Designing a nanobody against a type 11 methyltransferase

A loop tryptophan stands out at this site on methyltransferase type 11, where aromatic side chains lie among acidic ones. The target sequence, possibly one domain of the protein, is: MINSLKSTIKKNLPVFVKRFINRIGLYQGFVPPQGKISWGDFNSVMPFSNDFGFDRGGAVDRYYIEKFLDEQSVHIKGNVLEIADNAYTLKYGGSNVTKSDVLHLNAGTPGATYIGDLSKGEHLPSEHFDCIILTQTLHLIYDYTSALKHCYRILKKDGILLITTPGISQIDRGEWGQYWLWSFNEHSMKRILTELFPANSFQIQTYGNVYAATTFLYGAGLSEVDQSKLDVRDTAYSVIVGVQLKKQA

The starting nanobody is: QVQLVESGGGLVQPGGSLRLSCAASGSNFSYSNHGWYRQAPGKQRELVAHISYLDVITYADSVKGRFTISRDNAKNTVYLQMNSLKPEDTAVYYCNEQRRSYFRYFPADEDAYTSWGQGTQVTVSS

Predicted complex (target, then binder):
């Protein structure tokens, strides 16, 4: 009886009161009536950043990439291959890494130990790596199927391939944005991996929600978003798709 | 367009301390790697300390335990605390920034991604 009366009173509150008590955390699930959305700064066709929020204190998608790699850190060991540099290898693998290799597309980059297009990776050694870190790369490779097959071939038995791809994301506006060829989600990634690799060889984890996707698309910085909201996962609004793939016998 | 300005160099007696600062402007500081390098007269420039964008730190063997690299992302500033200074530490010290490409897979001109400061002199003599 008392709870029914409290529920009735809340339903009859003015919209501005409901919005206020939702903002301070006393009421959850507020949805503005049709036509009564308060847009604030999210009312422009211009984003806050054209650089994914890096210039505003960090990118929201990097929060999820680093969360994924931290969760997978026990697998970052032995002979590890990473793309472009070895920063994640050193951060998350630490003393468990016995050799750190770096693949770069072109020769002449200091620190690269392997050179070439991953989709044409026949020169890469078969059954060589304990772990491959393939972050934010697959969407840039037209023949991602061949790239994935080469990654699998060059893994040792029981080796681990760690993948991240963008989900909901803007395309880069810089000179390299023309190489952003693919958009992946959990379903497309699952279909691709099921067609290429043995049953039960992979696990897919998604990261993001509508708050994360919206703030990321506007280029809000990680330091200026409510980070307590970033860990709520909603597969309908994945910002990052993470994959752990194990090479089986 | 990235500008790096070192400060804090000077003359100090052996066993003394100095703190170098490197203020960066025009950069995505938090998502760049930073380093301190030094060049003594007639010698090649050498790495002293490096801090990655993930705060992974590396030191040259000759300075381990005596020097500490740190950074303050709010101030876009990299520091080098130099303790127990020796005459062998006498050199011009340069700040370095290595910008990350968002497109890590594609080739990058190394010079386009690397910026150097003007240098600050450190002299250790009795």
């Amino acid at each position: 009886m008392i709870n029914s009366l409290k529920s009735t009173i809340k339903k009859n509150l003015p919209v501005f009161v409901k919005r206020f008590i939702n903002r301070i955390g006393l009421y959850q699930g507020f949805v503005p009536p049709q036509g009564k959305i308060s847009w604030g700064d999210f009312n422009s066709v211009m984003p806050f950043s054209n650089d994914f929020g890096f210039d505003r204190g960090g990118a929201v998608d990097r929060y999820y990439i680093e969360k994924f790699l931290d969760e997978q850190s026990v697998h970052i060991k032995g002979n590890v291959l990473e793309i472009a540099d070895n920063a994640y290898t050193l951060k998350y693998g630490g003393s468990n890494v016995t050799k750190s290799d770096v693949l770069h597309l072109n020769a002449g980059t200091p620190g690269a130990t392997y050179i070439g297009d991953l989709s044409k990776g026949e020169h890469l050694p078969s059954e060589h790596f304990d772990c491959i870190i393939l972050t934010q790369t697959l969407h840039l490779i037209y023949d991602y199927t061949s790239a994935l097959k080469h990654c699998y071939r060059i893994l040792k038995k029981d080796g681990i391939l760690l993948i991240t791809t963008p989900g909901i994301s803007q395309i880069d506006r810089g000179e390299w944005g023309q190489y952003w060829l693919w958009s992946f989600n959990e379903h497309s990634m699952k279909r691709i991996l099921t067609e290429l690799f043995p049953a039960n060889s992979f696990q897919i984890q998604t990261y993001g929600n509508v708050y994360a996707a919206t703030t990321f698309l506007y280029g809000a910085g990680l330091s200026e978003v409510d980070q307590s909201k970033l860990d709520v996962r909603d597969t309908a609004y994945s910002v990052i798709v993470g994959v752990q793939l194990k090479k089986q016998a | 367009q990235v500008q790096l300005v070192e400060s804090g160099g000077g003359l100090v007696q052996p066993g003394g301390s100095l703190r170098l600062s490197c203020a960066a402007s025009g950069s995505n500081f938090s998502y760049s790697n930073h380093g301190w390098y030094r060049q003594a007269p007639g010698k090649q420039r050498e790495l002293v300390a490096h801090i990655s964008y993930l705060d992974v730190i590396t030191y040259a063997d000759s300075v381990k335990g005596r020097f500490t690299i740190s950074r303050d992302n709010a101030k876009n500033t990299v520091y080098l605390q130099m303790n127990s200074l020796k005459p062998e530490d006498t050199a011009v010290y340069y700040c370095n920034e290595q910008r990350r490409s968002y497109f890590r897979y594609f080739p990058a001109d190394e010079d386009a991604y690397t910026s150097w400061g003007q240098g600050t002199q450190v002299t250790v003599s009795s």

Numbering runs sequentially along each chain, without an antibody scheme. Every structure and verdict here comes from computation, and no affinity is measured. Each candidate mutates the reference, the best design so far, and is compared with it.

Y53F/S101A is predicted to weaken binding. In CDR2, F53 keeps the tyrosine's contact with target A87 and adds Y88, while A101 in CDR3 gives up a faint touch on target W176. Both mutations remove a hydroxyl, but the contacts do not explain the decline.

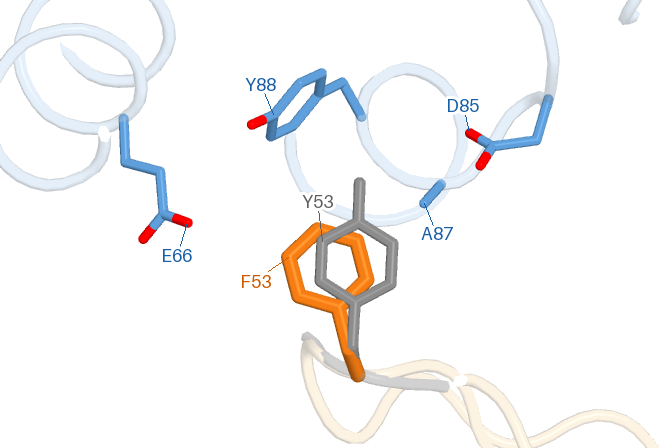
Y53F is shown near target E66, D85, A87 and Y88, with the old side chain gray, the new one orange and target residues blue. Dashes in these pictures mark polar contacts in a single prediction; the text counts only contacts that most of the models share.

S52T is computed to be unfavorable. This CDR2 serine has no consistent target contact, yet with threonine the complex cannot be modelled reliably. The branched side chain may disturb the loop.

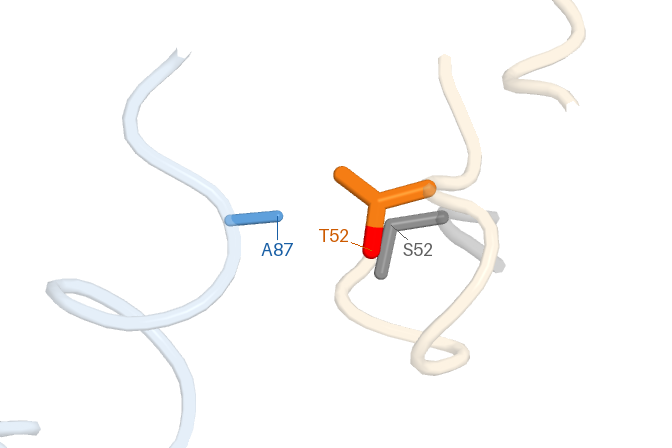
S52T is shown with target A87.

F106A/T114N, both in CDR3, is predicted to strengthen binding. A106 gives up the ring's contacts with target L105 and L140, keeps W176 and Y179, and hydrogen-bonds through its backbone to target N106. N114 grazes target T109 and P110, where threonine made no lasting contact. Binder Y31 and N33 also gain hydrogen bonds, so a smaller residue at 106 may let the nanobody settle differently. This candidate becomes the reference.

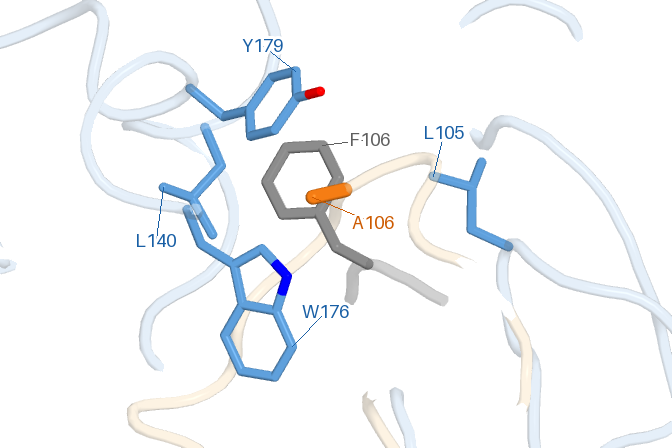
F106A is shown with target L105, L140, W176 and Y179.

S52G/Y113H is computed to be strongly unfavorable. In the reference, S52 brushes target A87, and Y113 in CDR3 rests against target H104 and W176. The candidate has no dependable placement, so neither mutation can be singled out.

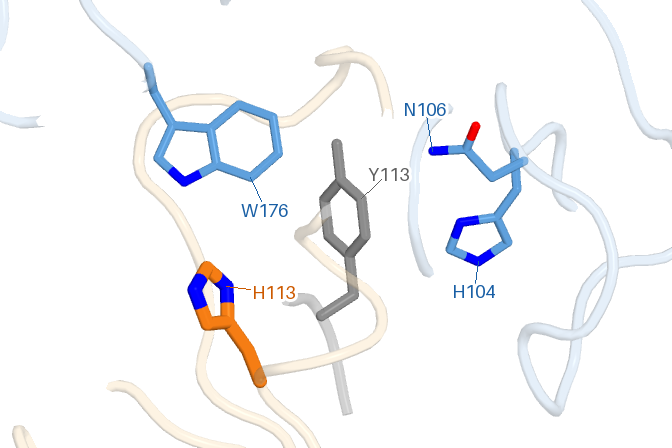
Y113H is shown with target H104, N106 and W176.

Q98R/Y105H, in CDR3, is predicted to weaken binding sharply. Position 98 makes only glancing contacts either way. Y105 lies among target I83, L105, L118, T137, L140 and I141, hydrogen-bonding to D117 and the L118 backbone. Histidine keeps only part of that packing and neither bond, probably because it is too short.

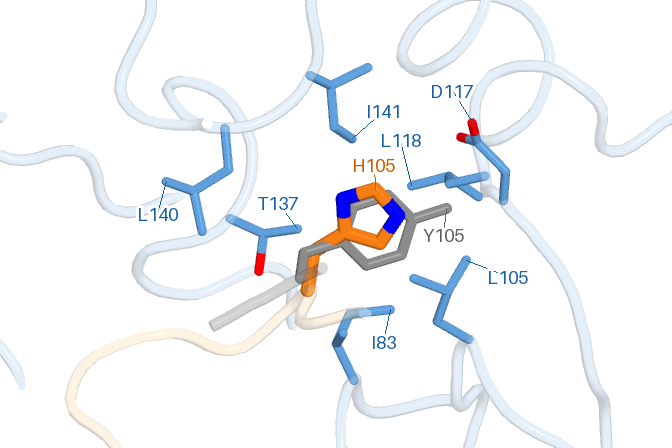
Y105H is shown with target I83, L105, D117, L118, T137, L140 and I141.

For R100I/R104S, also in CDR3, the computed effect is very unfavorable. Isoleucine loses R100's hydrogen bond and packing with target Y88, though it also removes a positive charge near target R62. S104 meets target I83, whereas R104 only skims L140 in this reference model. Losing both arginines may be costly on a surface rich in acids.

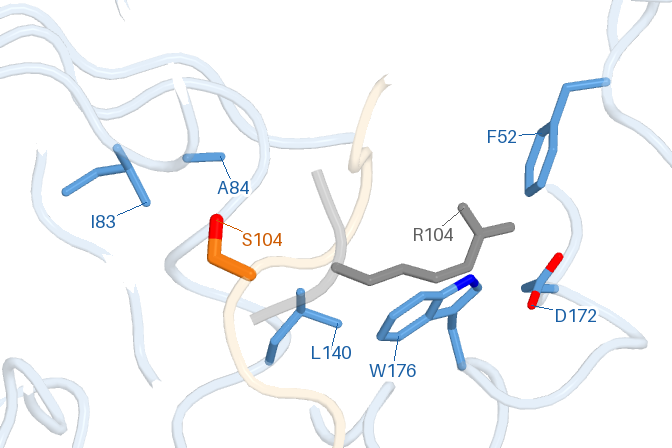
R104S is shown with target F52, I83, A84, L140, D172 and W176.

With F103N/A108L, in CDR3, binding is predicted to strengthen. F103 has only slight contact with target L140 in the reference, whereas asparagine hydrogen-bonds to target H139 and D172 and nestles against L140, W176 and W180. L108 keeps its backbone bond to target N106 and extends its contact from W176 to E175 and Y179. Both an amide meeting polar partners and a leucine covering aromatic rings could contribute. The pair is carried forward.

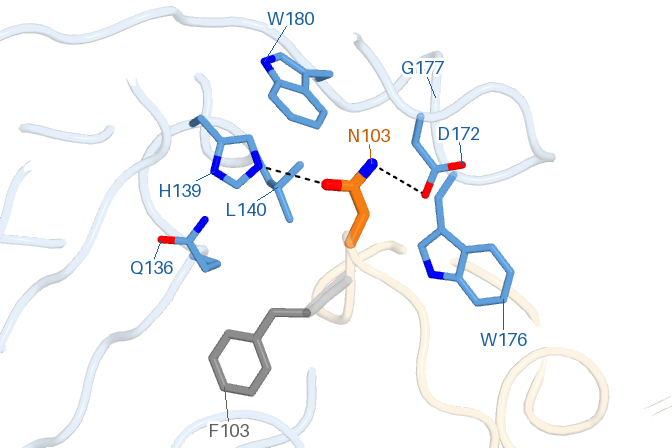
F103N is shown with target H139, L140, D172, W176 and W180.

A112K/N114Y is computed to be unfavorable. In CDR3, K112 turns a light touch on target E175 into a salt bridge, and Y114 adds target T109 and a hydrogen bond to H104. Binder E110 loses target G108, but the contacts offer no clear explanation. New interactions do not guarantee a better design.

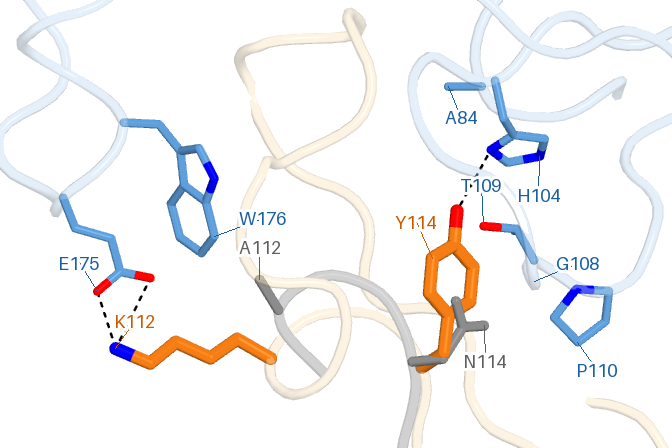
N114Y and A112K are shown with target H104, T109, P110, E175 and W176.

S101G/A106R is predicted to weaken binding greatly. Glycine loses the serine's contact with target W176. R106 still meets that tryptophan but loses target Y179 and the backbone bond to N106, suggesting that a long side chain fits poorly here.

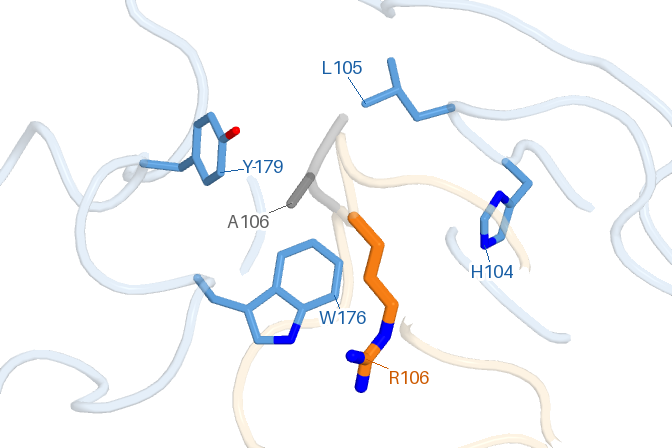
A106R is shown with target H104, L105, W176 and Y179.

N103S/A106Y is computed to be highly unfavorable. Serine loses the hydrogen bonds to target H139 and D172, although it gains a backbone bond with W176. Y106 reaches target L105 and L140, as phenylalanine did, while binder L108 loses its bond to target N106. Serine may be too short and tyrosine too bulky.

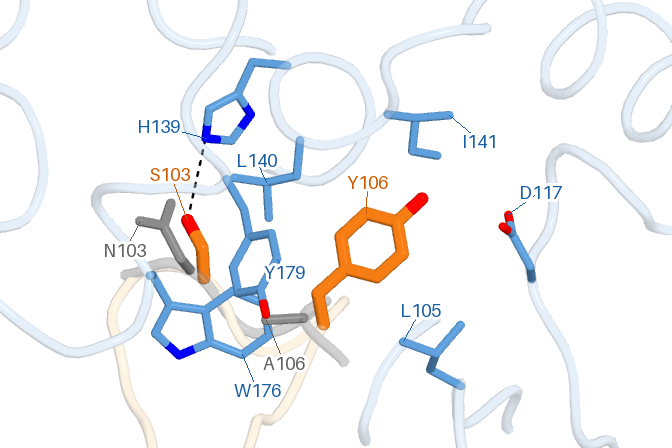
N103S and A106Y are shown with target L105, H139, L140, W176 and Y179.

N103F/N114T, which restores two starting residues, is predicted to weaken binding markedly. Phenylalanine covers the same target surface but cannot hydrogen-bond to H139 or D172, and threonine loses target P110. The result supports keeping the asparagines without separating their contributions.

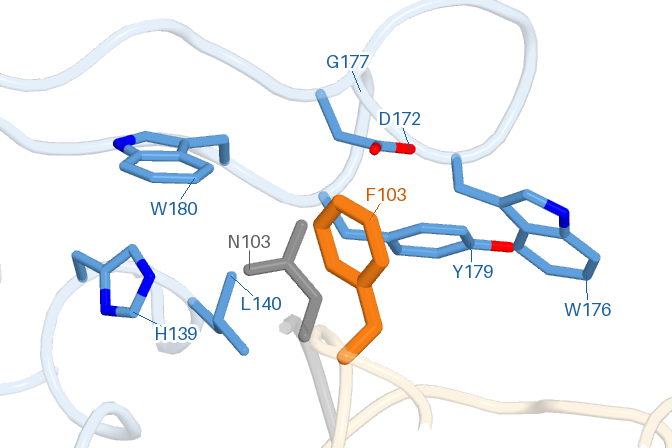
N103F is shown with target H139, L140, D172, W176 and W180.

Y102F/R104Y, in CDR3, is computed to be very unfavorable. Without its hydroxyl, residue 102 loses hydrogen bonds to target D61 and Q136. R104 forms a salt bridge with target D85 in this reference, and tyrosine gives that up to lie among target I83, L118, T137 and I141. It may be competing for binder Y105's pocket, since Y105 loses target T137.

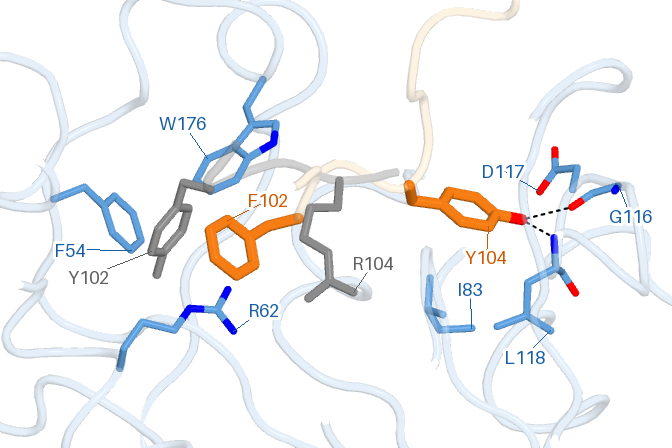
R104Y and Y102F are shown with target F54, R62, I83, D117 and L118.

N96F is predicted to strengthen binding. At the base of CDR3, asparagine only brushes target P110, whereas phenylalanine sits against it, and binder Y53 gains contact with target Y88. Aromatic rings pair well with proline, a plausible reason for a gain that belongs to this mutation alone. F96 joins the reference.

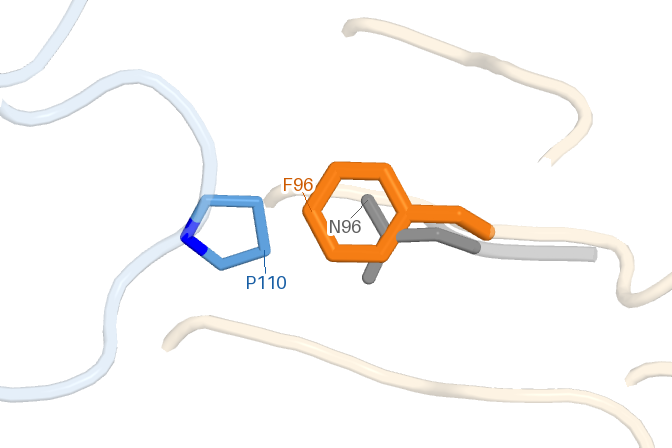
N96F is shown with target P110.

Y53R/P107A is computed to be favorable. R53 keeps contact with target A87 and Y88 and trades a hydrogen bond to Y88 for a salt bridge with D85, despite the like charge of target R62 nearby. A107 in CDR3 loses proline's contact with target Y179, and binder R104 gains a backbone hydrogen bond with target Q136. The salt bridge or a more flexible loop could be responsible, and both mutations are kept.

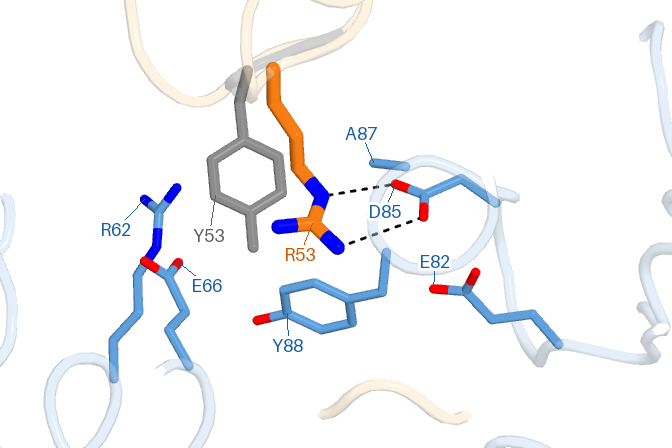
Y53R is shown with target R62, E82, D85, A87 and Y88.

Y105W/N114K is predicted to weaken binding severely, and no reliable complex emerges. Tryptophan lacks the hydroxyl suited to target D117 and the L118 backbone and may overfill the pocket, while lysine replaces an asparagine bonded to target T109. Either could be at fault.

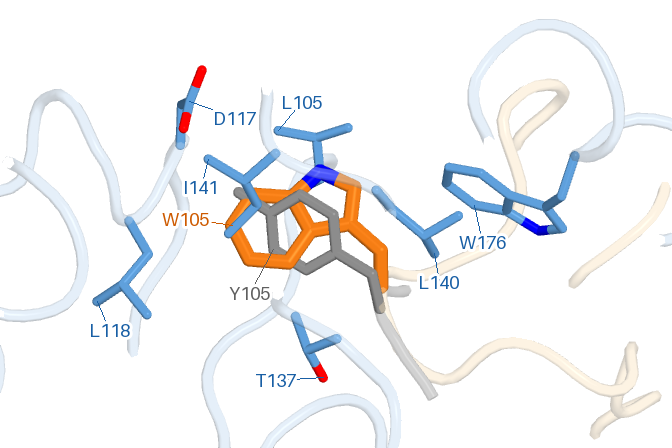
Y105W is shown with target D117, L118, T137, L140, I141 and W176.

N114R is computed to be strongly unfavorable. Arginine preserves the hydrogen bond and contact with target T109, but binder F96 loses target P110, A106 loses target A84, and L108 loses its bond to target N106. The longer, charged side chain seems to unsettle the surrounding loop.

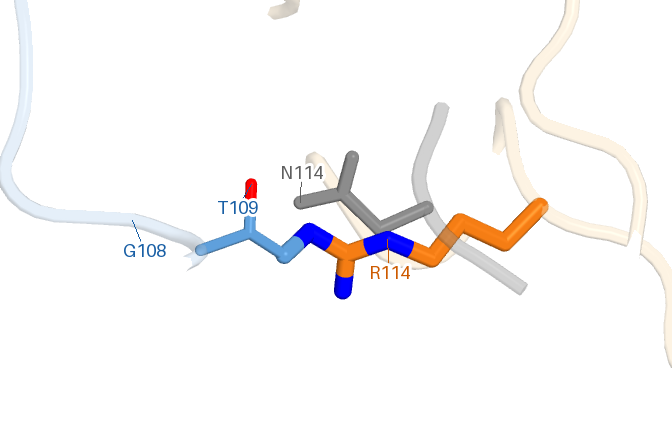
N114R is shown with target G108 and T109.

The best design overall carries Y53R/N96F/F103N/F106A/P107A/A108L/T114N. It has a confidently modelled interface and is predicted to bind far more strongly than the start. Its sequence is: QVQLVESGGGLVQPGGSLRLSCAASGSNFSYSNHGWYRQAPGKQRELVAHISRLDVITYADSVKGRFTISRDNAKNTVYLQMNSLKPEDTAVYYCFEQRRSYNRYAALDEDAYNSWGQGTQVTVSS

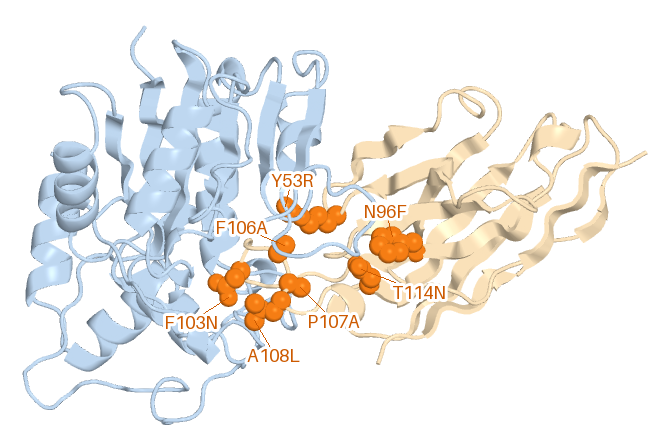
The final complex is shown with the target pale blue, the binder pale orange and side chains that differ from the start as orange spheres.

The predictions favor an interface carried by CDR3, with hydrogen-bonding groups set among nonpolar contacts. That means tyrosine at binder 102 for target D61, asparagine at 103 for target H139 and D172, and tyrosine at 105 for the pocket ending at target D117 and L118. Arginines at binder 53 and 104 complement target D85, and R100 pairs with target D51. Phenylalanine at binder 96 suits target P110, leucine at 108 suits target W176 and Y179, and asparagine at 114 suits target T109.

The predictions argue against bulk at binder 106, long or aromatic side chains at 114, other rings at 105, and replacing S52. Only N96F, S52T and N114R are tested alone, so the remaining preferences are inferences from paired mutations.